The target is a DUF721 domain-containing protein from unclassified Candidatus Latescibacteria.

Target sequence: MRESKGHPSSISELLRELISDLGIEKRLAETRVCQIWKEVVGEGLSRETAVVSIKRGRLFVKVRTPSWRNELTFLRSQIISKLNRRVGKKVVREIVFL

Starting nanobody, numbered sequentially along the chain: QVQLVESGGGLVQAGGSLRLSCTASGRTFSDLSMAWFRQAPGKERDRVSAITINGAYTWYHDSVKGRFTISRDNAKNTVYLQMNSLKPEDTAVYYCAASKAVLIDTPADAAYWGQGTQVTVSS

A model of the two together, with the target as the first chain:
Amino acid sequence: MRESKGHPSSISELLRELISDLGIEKRLAETRVCQIWKEVVGEGLSRETAVVSIKRGRLFVKVRTPSWRNELTFLRSQIISKLNRRVGKKVVREIVFL
Amino acid sequence: QVQLVESGGGLVQAGGSLRLSCTASGRTFSDLSMAWFRQAPGKERDRVSAITINGAYTWYHDSVKGRFTISRDNAKNTVYLQMNSLKPEDTAVYYCAASKAVLIDTPADAAYWGQGTQVTVSS
């Protein structure tokens, strides 16, 4: 990597690399949230749910039955708290049940 | 490394009331969701009621809705089951369960169990 002071394209390349490195770390944390979903909600609820994706702090979860979709809304804040605690940082800000 | 001790069971006439208590020792009770299960002779252990870690959400089996109330007192490390309008069909051994999961749905979710307390409802 060539260091160039005042050269726009060299500065832009360095900035893109830093952004990419930060994005990788955040993505690893988001992937870990999907892995720990089962632990947070338990075996029973994990069979009724499927983590779809996480985007910009919103966790999308498909729910098999309408009755659980309604009830999971009441559990949302506690699930968010436990997920973030297990990951070690605030990754999930909102859960959207599909 | 959590121990659960149930109390408050006994014999009661149909239409009567009982209050079950379950006290946890060991690790922090406020980190655990709690549930009551019951098992009649020859039957599977069924979930009666469940309560989240902070107590903000409760679940009841349809057969007990309106008659039973689950509550928790984190200062006393205790969960309660107030059982009103008892019926002979409520006769069972009642078990306290605890989990690190946000809510207990099935027996497999429970990491800790009490030894049970007998409730007998006579006609």

Every structure and every effect on binding here is a computed prediction, not a measurement.

## Design 1: position 100

Bearing the K100E change in CDR3, the nanobody is predicted to bind the target more strongly. Lysine and glutamate make the same backbone hydrogen bond to the target's Lys82, so the contacts don't explain the gain. Plausibly, a negative side chain is more comfortable near the target's positive Lys82 and Arg86. This becomes the template, the best design so far, on which we build.

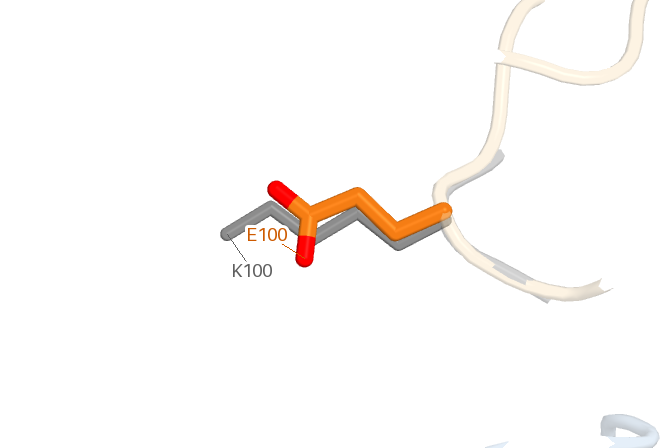
K100E, with the old side chain gray and the new one orange; target residues, blue in close-ups, are too distant to be drawn here. Only one of the repeated predictions is pictured each time, with dashes for its possible hydrogen bonds; only those that persist from model to model count as bonds in the text.

## Design 2: positions 52, 53 and 100

Variant T52G/I53R/E100K behaves as a compromised binder in the prediction, with no reliable placement on the target. In the template's CDR2, Thr52 rests against the target's Leu75, while Ile53 meets target Lys82 and makes a backbone hydrogen bond to Gln78. Putting arginine and lysine near Lys82 may cause repulsion, but we can't separate that from the loss of the threonine side chain. We keep the template.

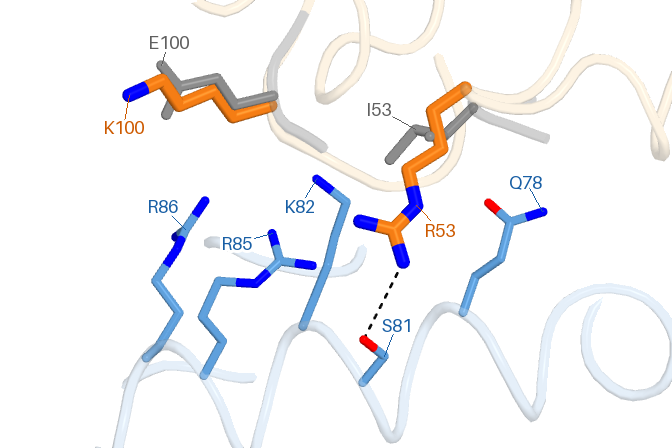
I53R and E100K near the target's Gln78, Lys82, Arg85 and Arg86.

## Design 3: positions 31 and 102

As far as predicted binding goes, D31Q/V102W is severely detrimental, and we discard it. The template's Asp31, in CDR1, forms a salt bridge with target Arg85. Its Val102 hydrogen-bonds backbone to backbone with target Val40 and nestles among Gln78, Ile79 and Lys82. The variant's pose is uncertain, so we can only infer the cause: glutamine lacks the charge for that bridge, and tryptophan is probably too large for valine's place.

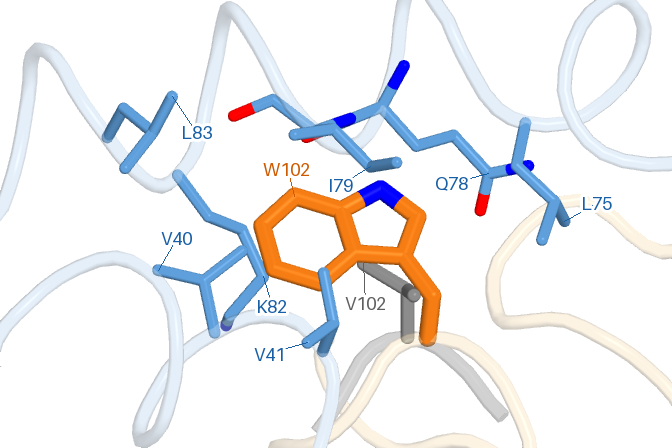
V102W laid onto the template's pose, among the target's Val40, Leu75, Gln78, Ile79 and Lys82.

## Design 4: positions 31, 54 and 100

With D31Y/N54V/E100T, the nanobody is expected to bind far less strongly, and no trustworthy complex emerges. Two negative charges disappear near the target's basic patch, including the partner of Arg85. Valine also cannot reproduce the side-chain hydrogen bond from the binder's Asn54 to target Gln78. Any of these could matter, and none is kept.

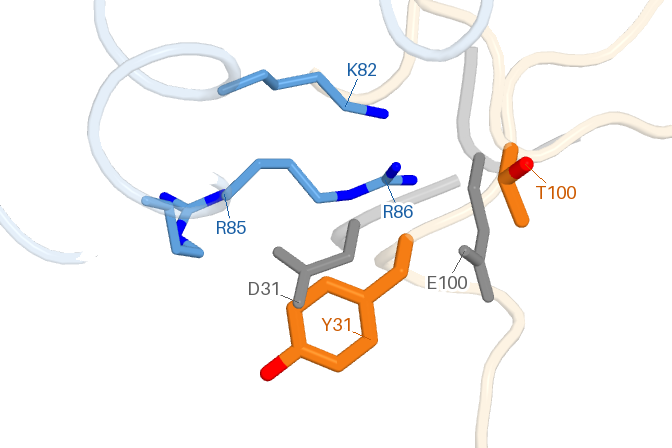
E100T and D31Y beside the target's Lys82, Arg85 and Arg86.

## Design 5: positions 31, 102 and 103

Variant D31E/V102A/L103N is modelled as a badly compromised binder, without a dependable pose. Glutamate preserves the charge that pairs with target Arg85. Alanine, however, shrinks the side chain lying against target Ile79, and asparagine replaces a leucine that leans on target Trp68. Lost hydrophobic contact is a reasonable guess, though no change is isolated. The template stands.

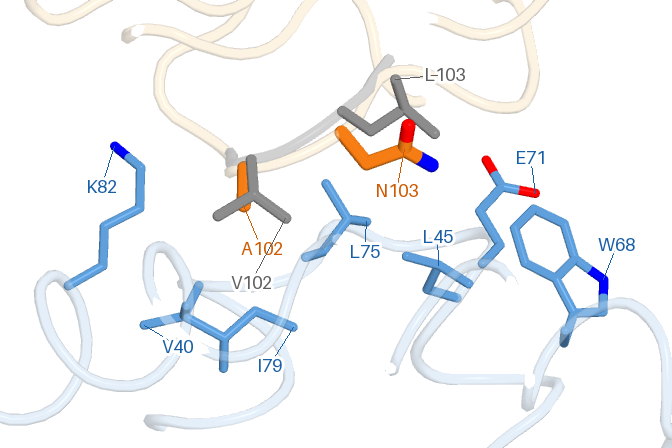
V102A and L103N with the target's Val40, Trp68, Leu75 and Ile79.

## Design 6: positions 100 and 109

For computed binding, E100D/D109F is detrimental, so we leave it behind. The template's Asp109, in CDR3, hydrogen-bonds to the backbone of target Glu43, something a phenyl ring cannot do. Position 100 keeps its charge but loses reach. Chemistry makes the phenylalanine the likelier culprit, but the pose is too doubtful to show us new contacts.

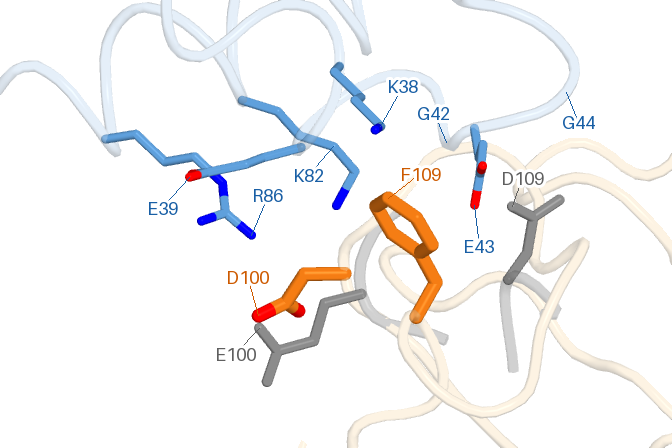
D109F and E100D with the target's Gly42, Glu43, Gly44, Lys82 and Arg86.

## Design 7: position 54

Carrying N54D in CDR2, the nanobody binds with about the same predicted strength. Aspartate still touches and hydrogen-bonds to target Gln78, although the backbone bonds from binder positions 53 and 54 to that residue go, as does Asp31's salt bridge to target Arg85. Meanwhile, the binder's Ala108 and Asp109 settle against target Glu43. These shifts may cancel out, and Asn54 stays.

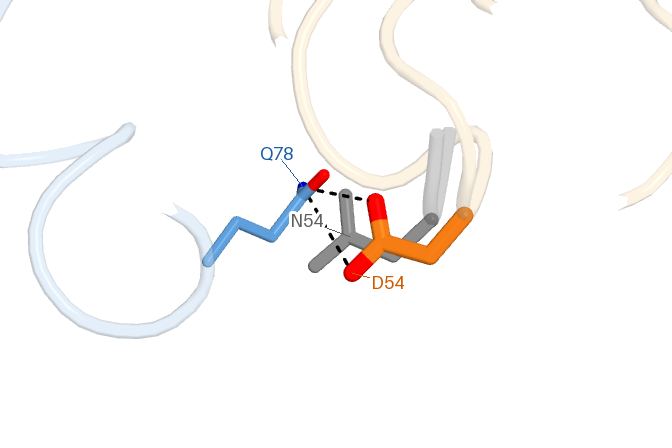
N54D next to the target's Gln78.

## Design 8: position 53

Variant I53S is predicted to be an improved binder. Isoleucine's contact with target Lys82 and its backbone bond to Gln78 give way to a serine that only grazes Gln78. Elsewhere, though, the binder's Val102 gains contact with target Leu75. Perhaps a smaller residue in CDR2 lets CDR3 seat better. Ser53 joins the template.

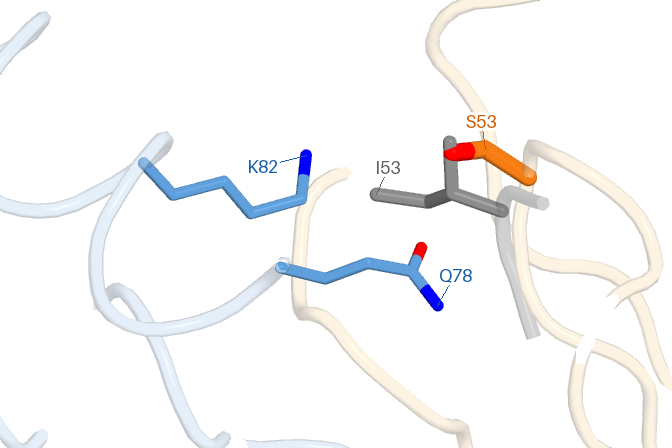
I53S beside the target's Gln78 and Lys82.

## Design 9: position 57

Where predicted binding is concerned, Y57F is detrimental. Both rings at this CDR2 position lie against the target's Glu71, Phe74 and Leu75, so the contacts offer no direct explanation. Tyr57 does hydrogen-bond to target Glu71 in the starting design, which hints that its hydroxyl matters, although that bond isn't seen in the current template. We retain tyrosine.

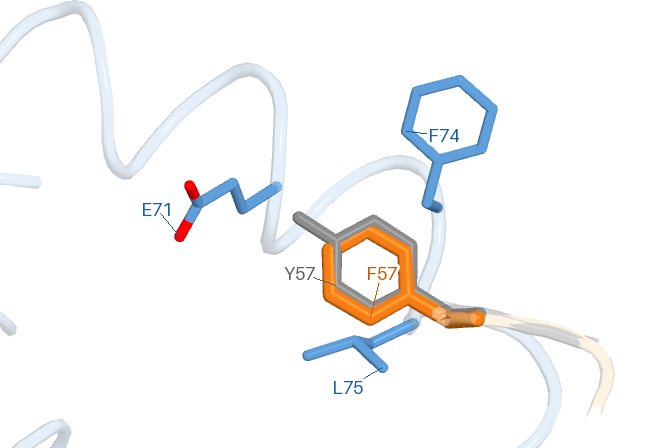
Y57F against the target's Glu71, Phe74 and Leu75.

## Design 10: position 57 again

Bearing Y57I, the nanobody is computed to bind much less strongly. Isoleucine still reaches the target's Glu71 and Leu75 but misses Phe74. The interface also rearranges: the binder's Asp105 gains a salt bridge to target Arg47, for instance, while binder residues Thr52, Val102 and Leu103 lose their respective contacts with Gln78, Ile79 and Leu75. The aromatic ring seems to help position the whole nanobody, and it stays.

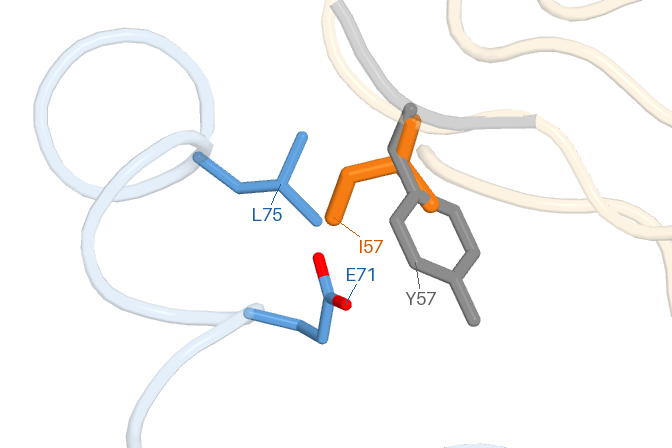
Y57I, with the old binder laid onto the new pose, near the target's Glu71 and Leu75.

## Design 11: positions 103 and 108

Variant L103I/A108G behaves, in the prediction, as roughly equivalent to the template. Leucine's contact with target Leu75 becomes a light brush against Val41, Leu45 and Leu75, and glycine gives up alanine's contact with target Glu43. The binder's Val102 also parts from Leu75. These CDR3 contacts appear to have some slack, but neither change is carried forward.

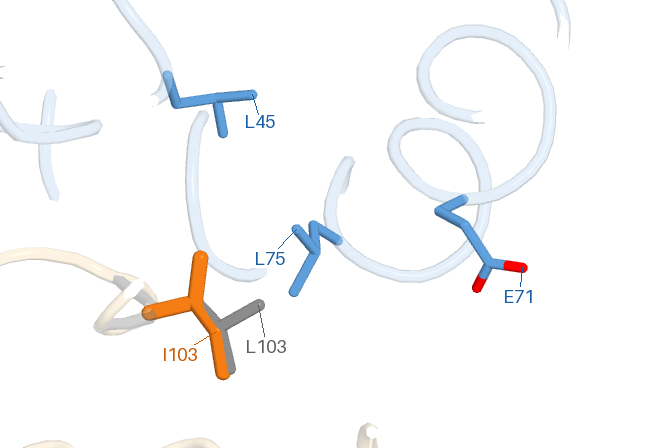
L103I among the target's Leu45, Glu71 and Leu75.

## Design 12: positions 52 and 105

As far as modelled binding goes, T52N/D105T is highly beneficial. Where Thr52 simply rests against target Gln78, Asn52 hydrogen-bonds to it. The binder's Ser53 now does too, while Asn54 gives up its bond. In CDR3, Thr105 keeps aspartate's contact with target Trp68 and trades Gly44 for Leu45.

An amide is a natural partner for glutamine, and threonine's methyl group probably suits that hydrophobic surface better than a carboxylate does. We can't divide the credit, and both changes enter the template.

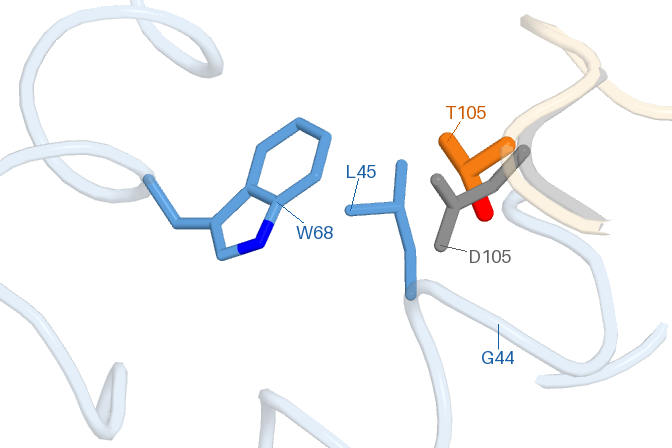
D105T with the target's Gly44, Leu45 and Trp68.

## Design 13: position 56

With A56G, the nanobody's expected binding strength is essentially unchanged. Neither alanine nor glycine at this CDR2 position makes lasting contact with the target, which is presumably why the methyl group matters so little. The template keeps Ala56.

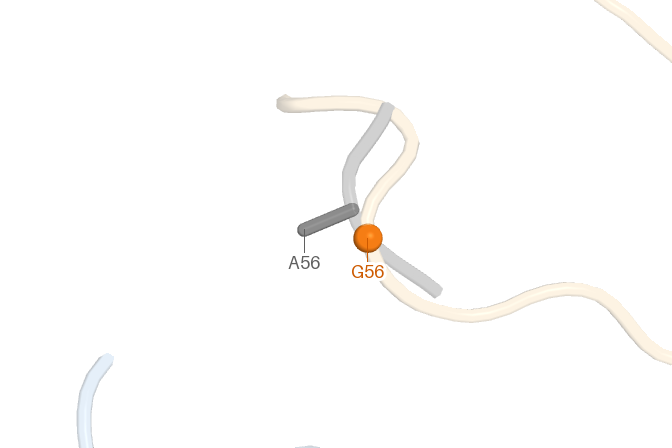
A56G, with no target residue near enough to be drawn.

## Design 14: positions 53, 57 and 105

Variant S53Y/Y57F/T105F is predicted to be a severely compromised binder. Tyr53 lies against target Gln78 without serine's hydrogen bond, and Phe57 loses the bond that tyrosine makes to target Glu71 in this template. Phe105 adds contact with target Gly44, while the binder's Val102 loses Leu75. Extra bulk apparently fails to compensate for the polar interactions. Y57F was already harmful alone, but the other changes' shares are unknown. We drop all three.

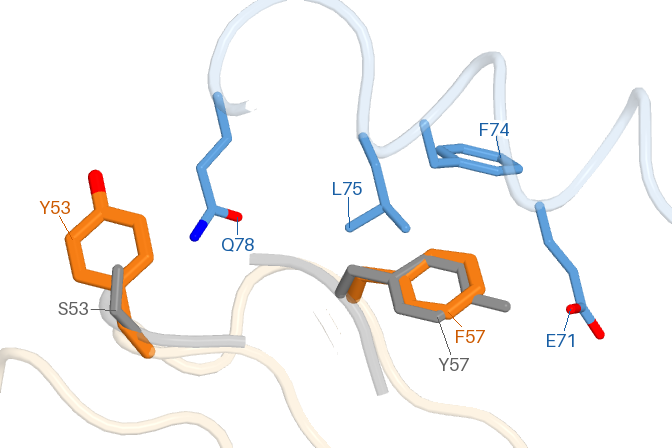
Y57F and S53Y with the target's Glu71, Phe74, Leu75 and Gln78.

## Design 15: positions 100 and 103

For predicted binding, E100D/L103F is neutral. The template's Glu100 by now forms a salt bridge with target Arg86; the shorter aspartate loses it but keeps the backbone bond to Lys82. Phenylalanine, like leucine, sits against target Leu75. Negative charge at position 100 may be enough without the bridge, or the two changes may offset each other. The template is unchanged.

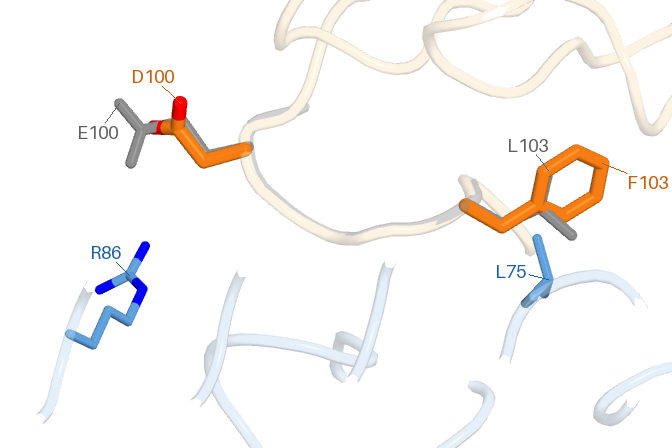
E100D and L103F with the target's Arg86 and Leu75.

## Design 16: positions 54, 101 and 109

Bearing N54K/A101S/D109T, the nanobody is modelled as binding far more weakly. Positions 54 and 101 only skim the target, before and after. Asp109, however, lies against target Gly42 and hydrogen-bonds to the backbone of Glu43 and Gly44, whereas threonine hardly reaches them. The binder's Val102 also loses target Lys82, and its Ala108 loses Glu43. Suspicion falls on position 109, though this design can't establish that. We set it aside.

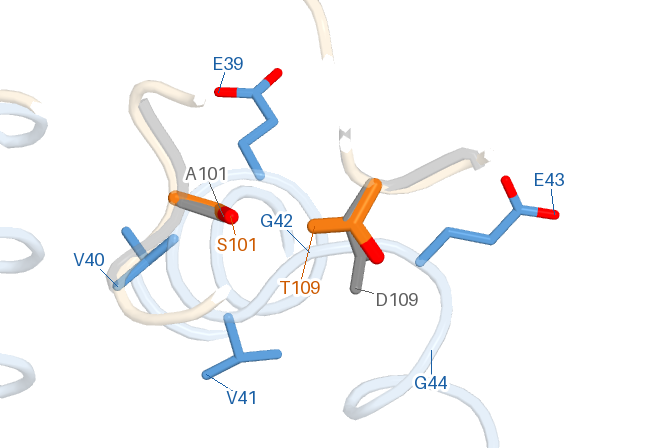
A101S and D109T along the target's stretch from Glu39 to Gly44.

## Design 17: position 109

Variant D109N comes out of the prediction as a greatly compromised binder. Asparagine still meets target Gly42, but the hydrogen bonds to the Glu43 and Gly44 backbone vanish, along with the contact between the binder's Ala108 and Glu43. Those target residues begin a helix, where exposed backbone NH groups favor a negative partner. Since asparagine is nearly the same size, we can infer that the carboxylate itself matters. Asp109 stays.

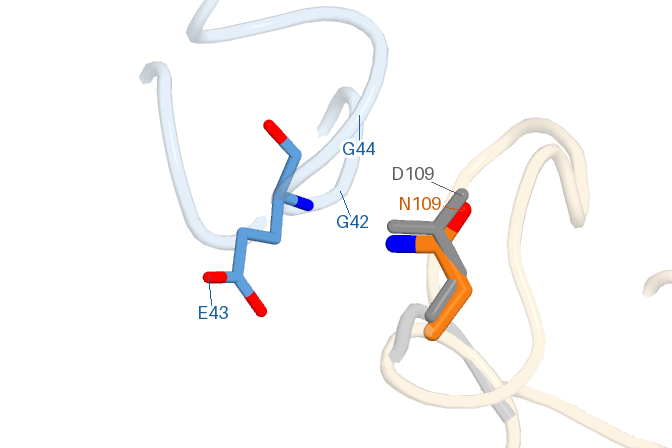
D109N beside the target's Gly42, Glu43 and Gly44.

## Design 18: positions 103, 106 and 107

In terms of computed binding, L103F/T106V/P107E is beneficial. Val106 sits against target Gly44, which threonine only brushes. Phe103 touches target Val41 and Leu75 lightly, where leucine had firmer contact with Leu75, and position 107 has no persistent partner either way. Replacing a hydroxyl with a methyl may improve the fit over the glycine, but that change isn't tested alone. All three join the template.

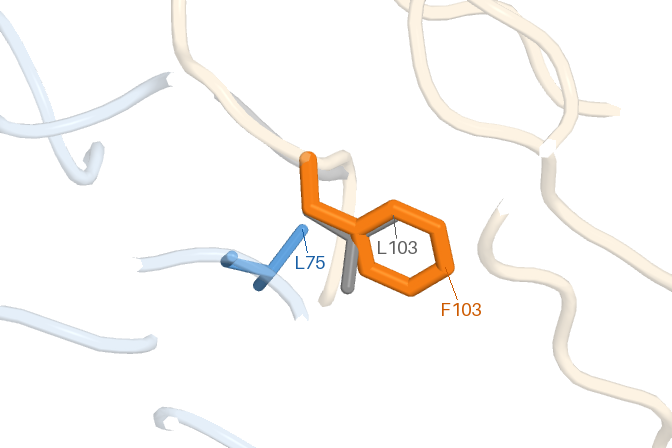
L103F next to the target's Leu75.

## Design 19: position 102

Carrying V102L, the nanobody is predicted to bind far less strongly. Leucine keeps the backbone bond to target Val40 and the contacts with Leu75, Gln78 and Ile79, but exchanges Lys82 for Val41. Further away, the binder loses Asp31's backbone bond to Lys82, Asn52's contact with Leu75 and Glu100's salt bridge to Arg86. One extra carbon and different branching seem enough to disturb all three loops. We keep valine.

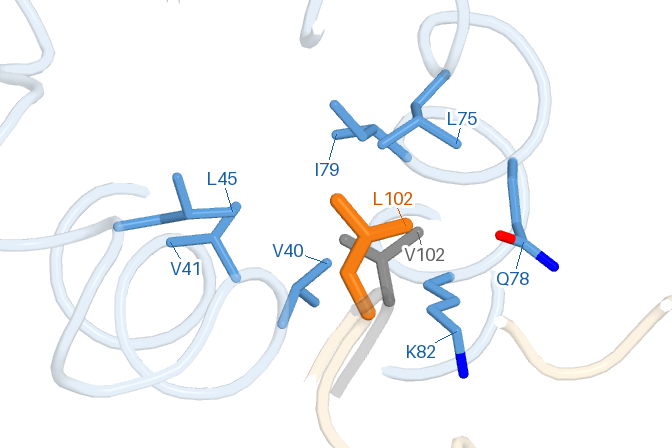
V102L among the target's Val40, Val41, Leu75, Gln78, Ile79 and Lys82.

## What the predictions favor

The best design overall is design 18, which carries T52N/I53S/K100E/L103F/D105T/T106V/P107E. Its interface is modelled with confidence, and it is predicted to bind far better than the starting nanobody.

Final sequence: QVQLVESGGGLVQAGGSLRLSCTASGRTFSDLSMAWFRQAPGKERDRVSAINSNGAYTWYHDSVKGRFTISRDNAKNTVYLQMNSLKPEDTAVYYCAASEAVFITVEADAAYWGQGTQVTVSS

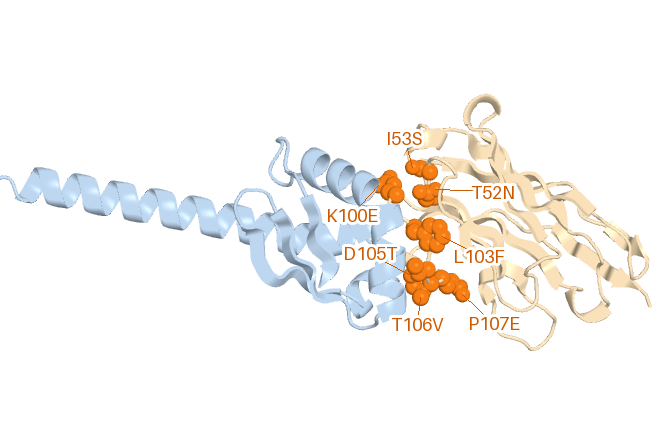
The whole final complex, with the target pale blue, the binder pale orange and side chains that differ from the start as orange spheres.

So what does this target want? The predictions favor three anchors on the binder. Val102 supplies a compact, branched side chain against the target's Leu75, Gln78, Ile79 and Lys82. Tyr57 offers a ring to target Phe74 and Leu75, and a hydroxyl to Glu71. Asp109 presents a carboxylate to the backbone of target Glu43 and Gly44.

Around those anchors, they favor an acidic residue at binder position 100, near the target's Lys82 and Arg86, and small hydrogen-bonding residues at 52 and 53, facing target Gln78. Threonine at 105 and valine at 106 appear to suit the target's Gly44, Leu45 and Trp68, although the evidence for them, as for Asn52, comes from combined changes. Binder positions 54, 56, 103 and 108 seem to tolerate conservative replacements.

The predictions argue against positive charge near the target's basic patch, a larger side chain at 102, removing the hydroxyl or ring at 57, and neutralizing 109. At those three anchors, even a close chemical relative is expected to weaken binding.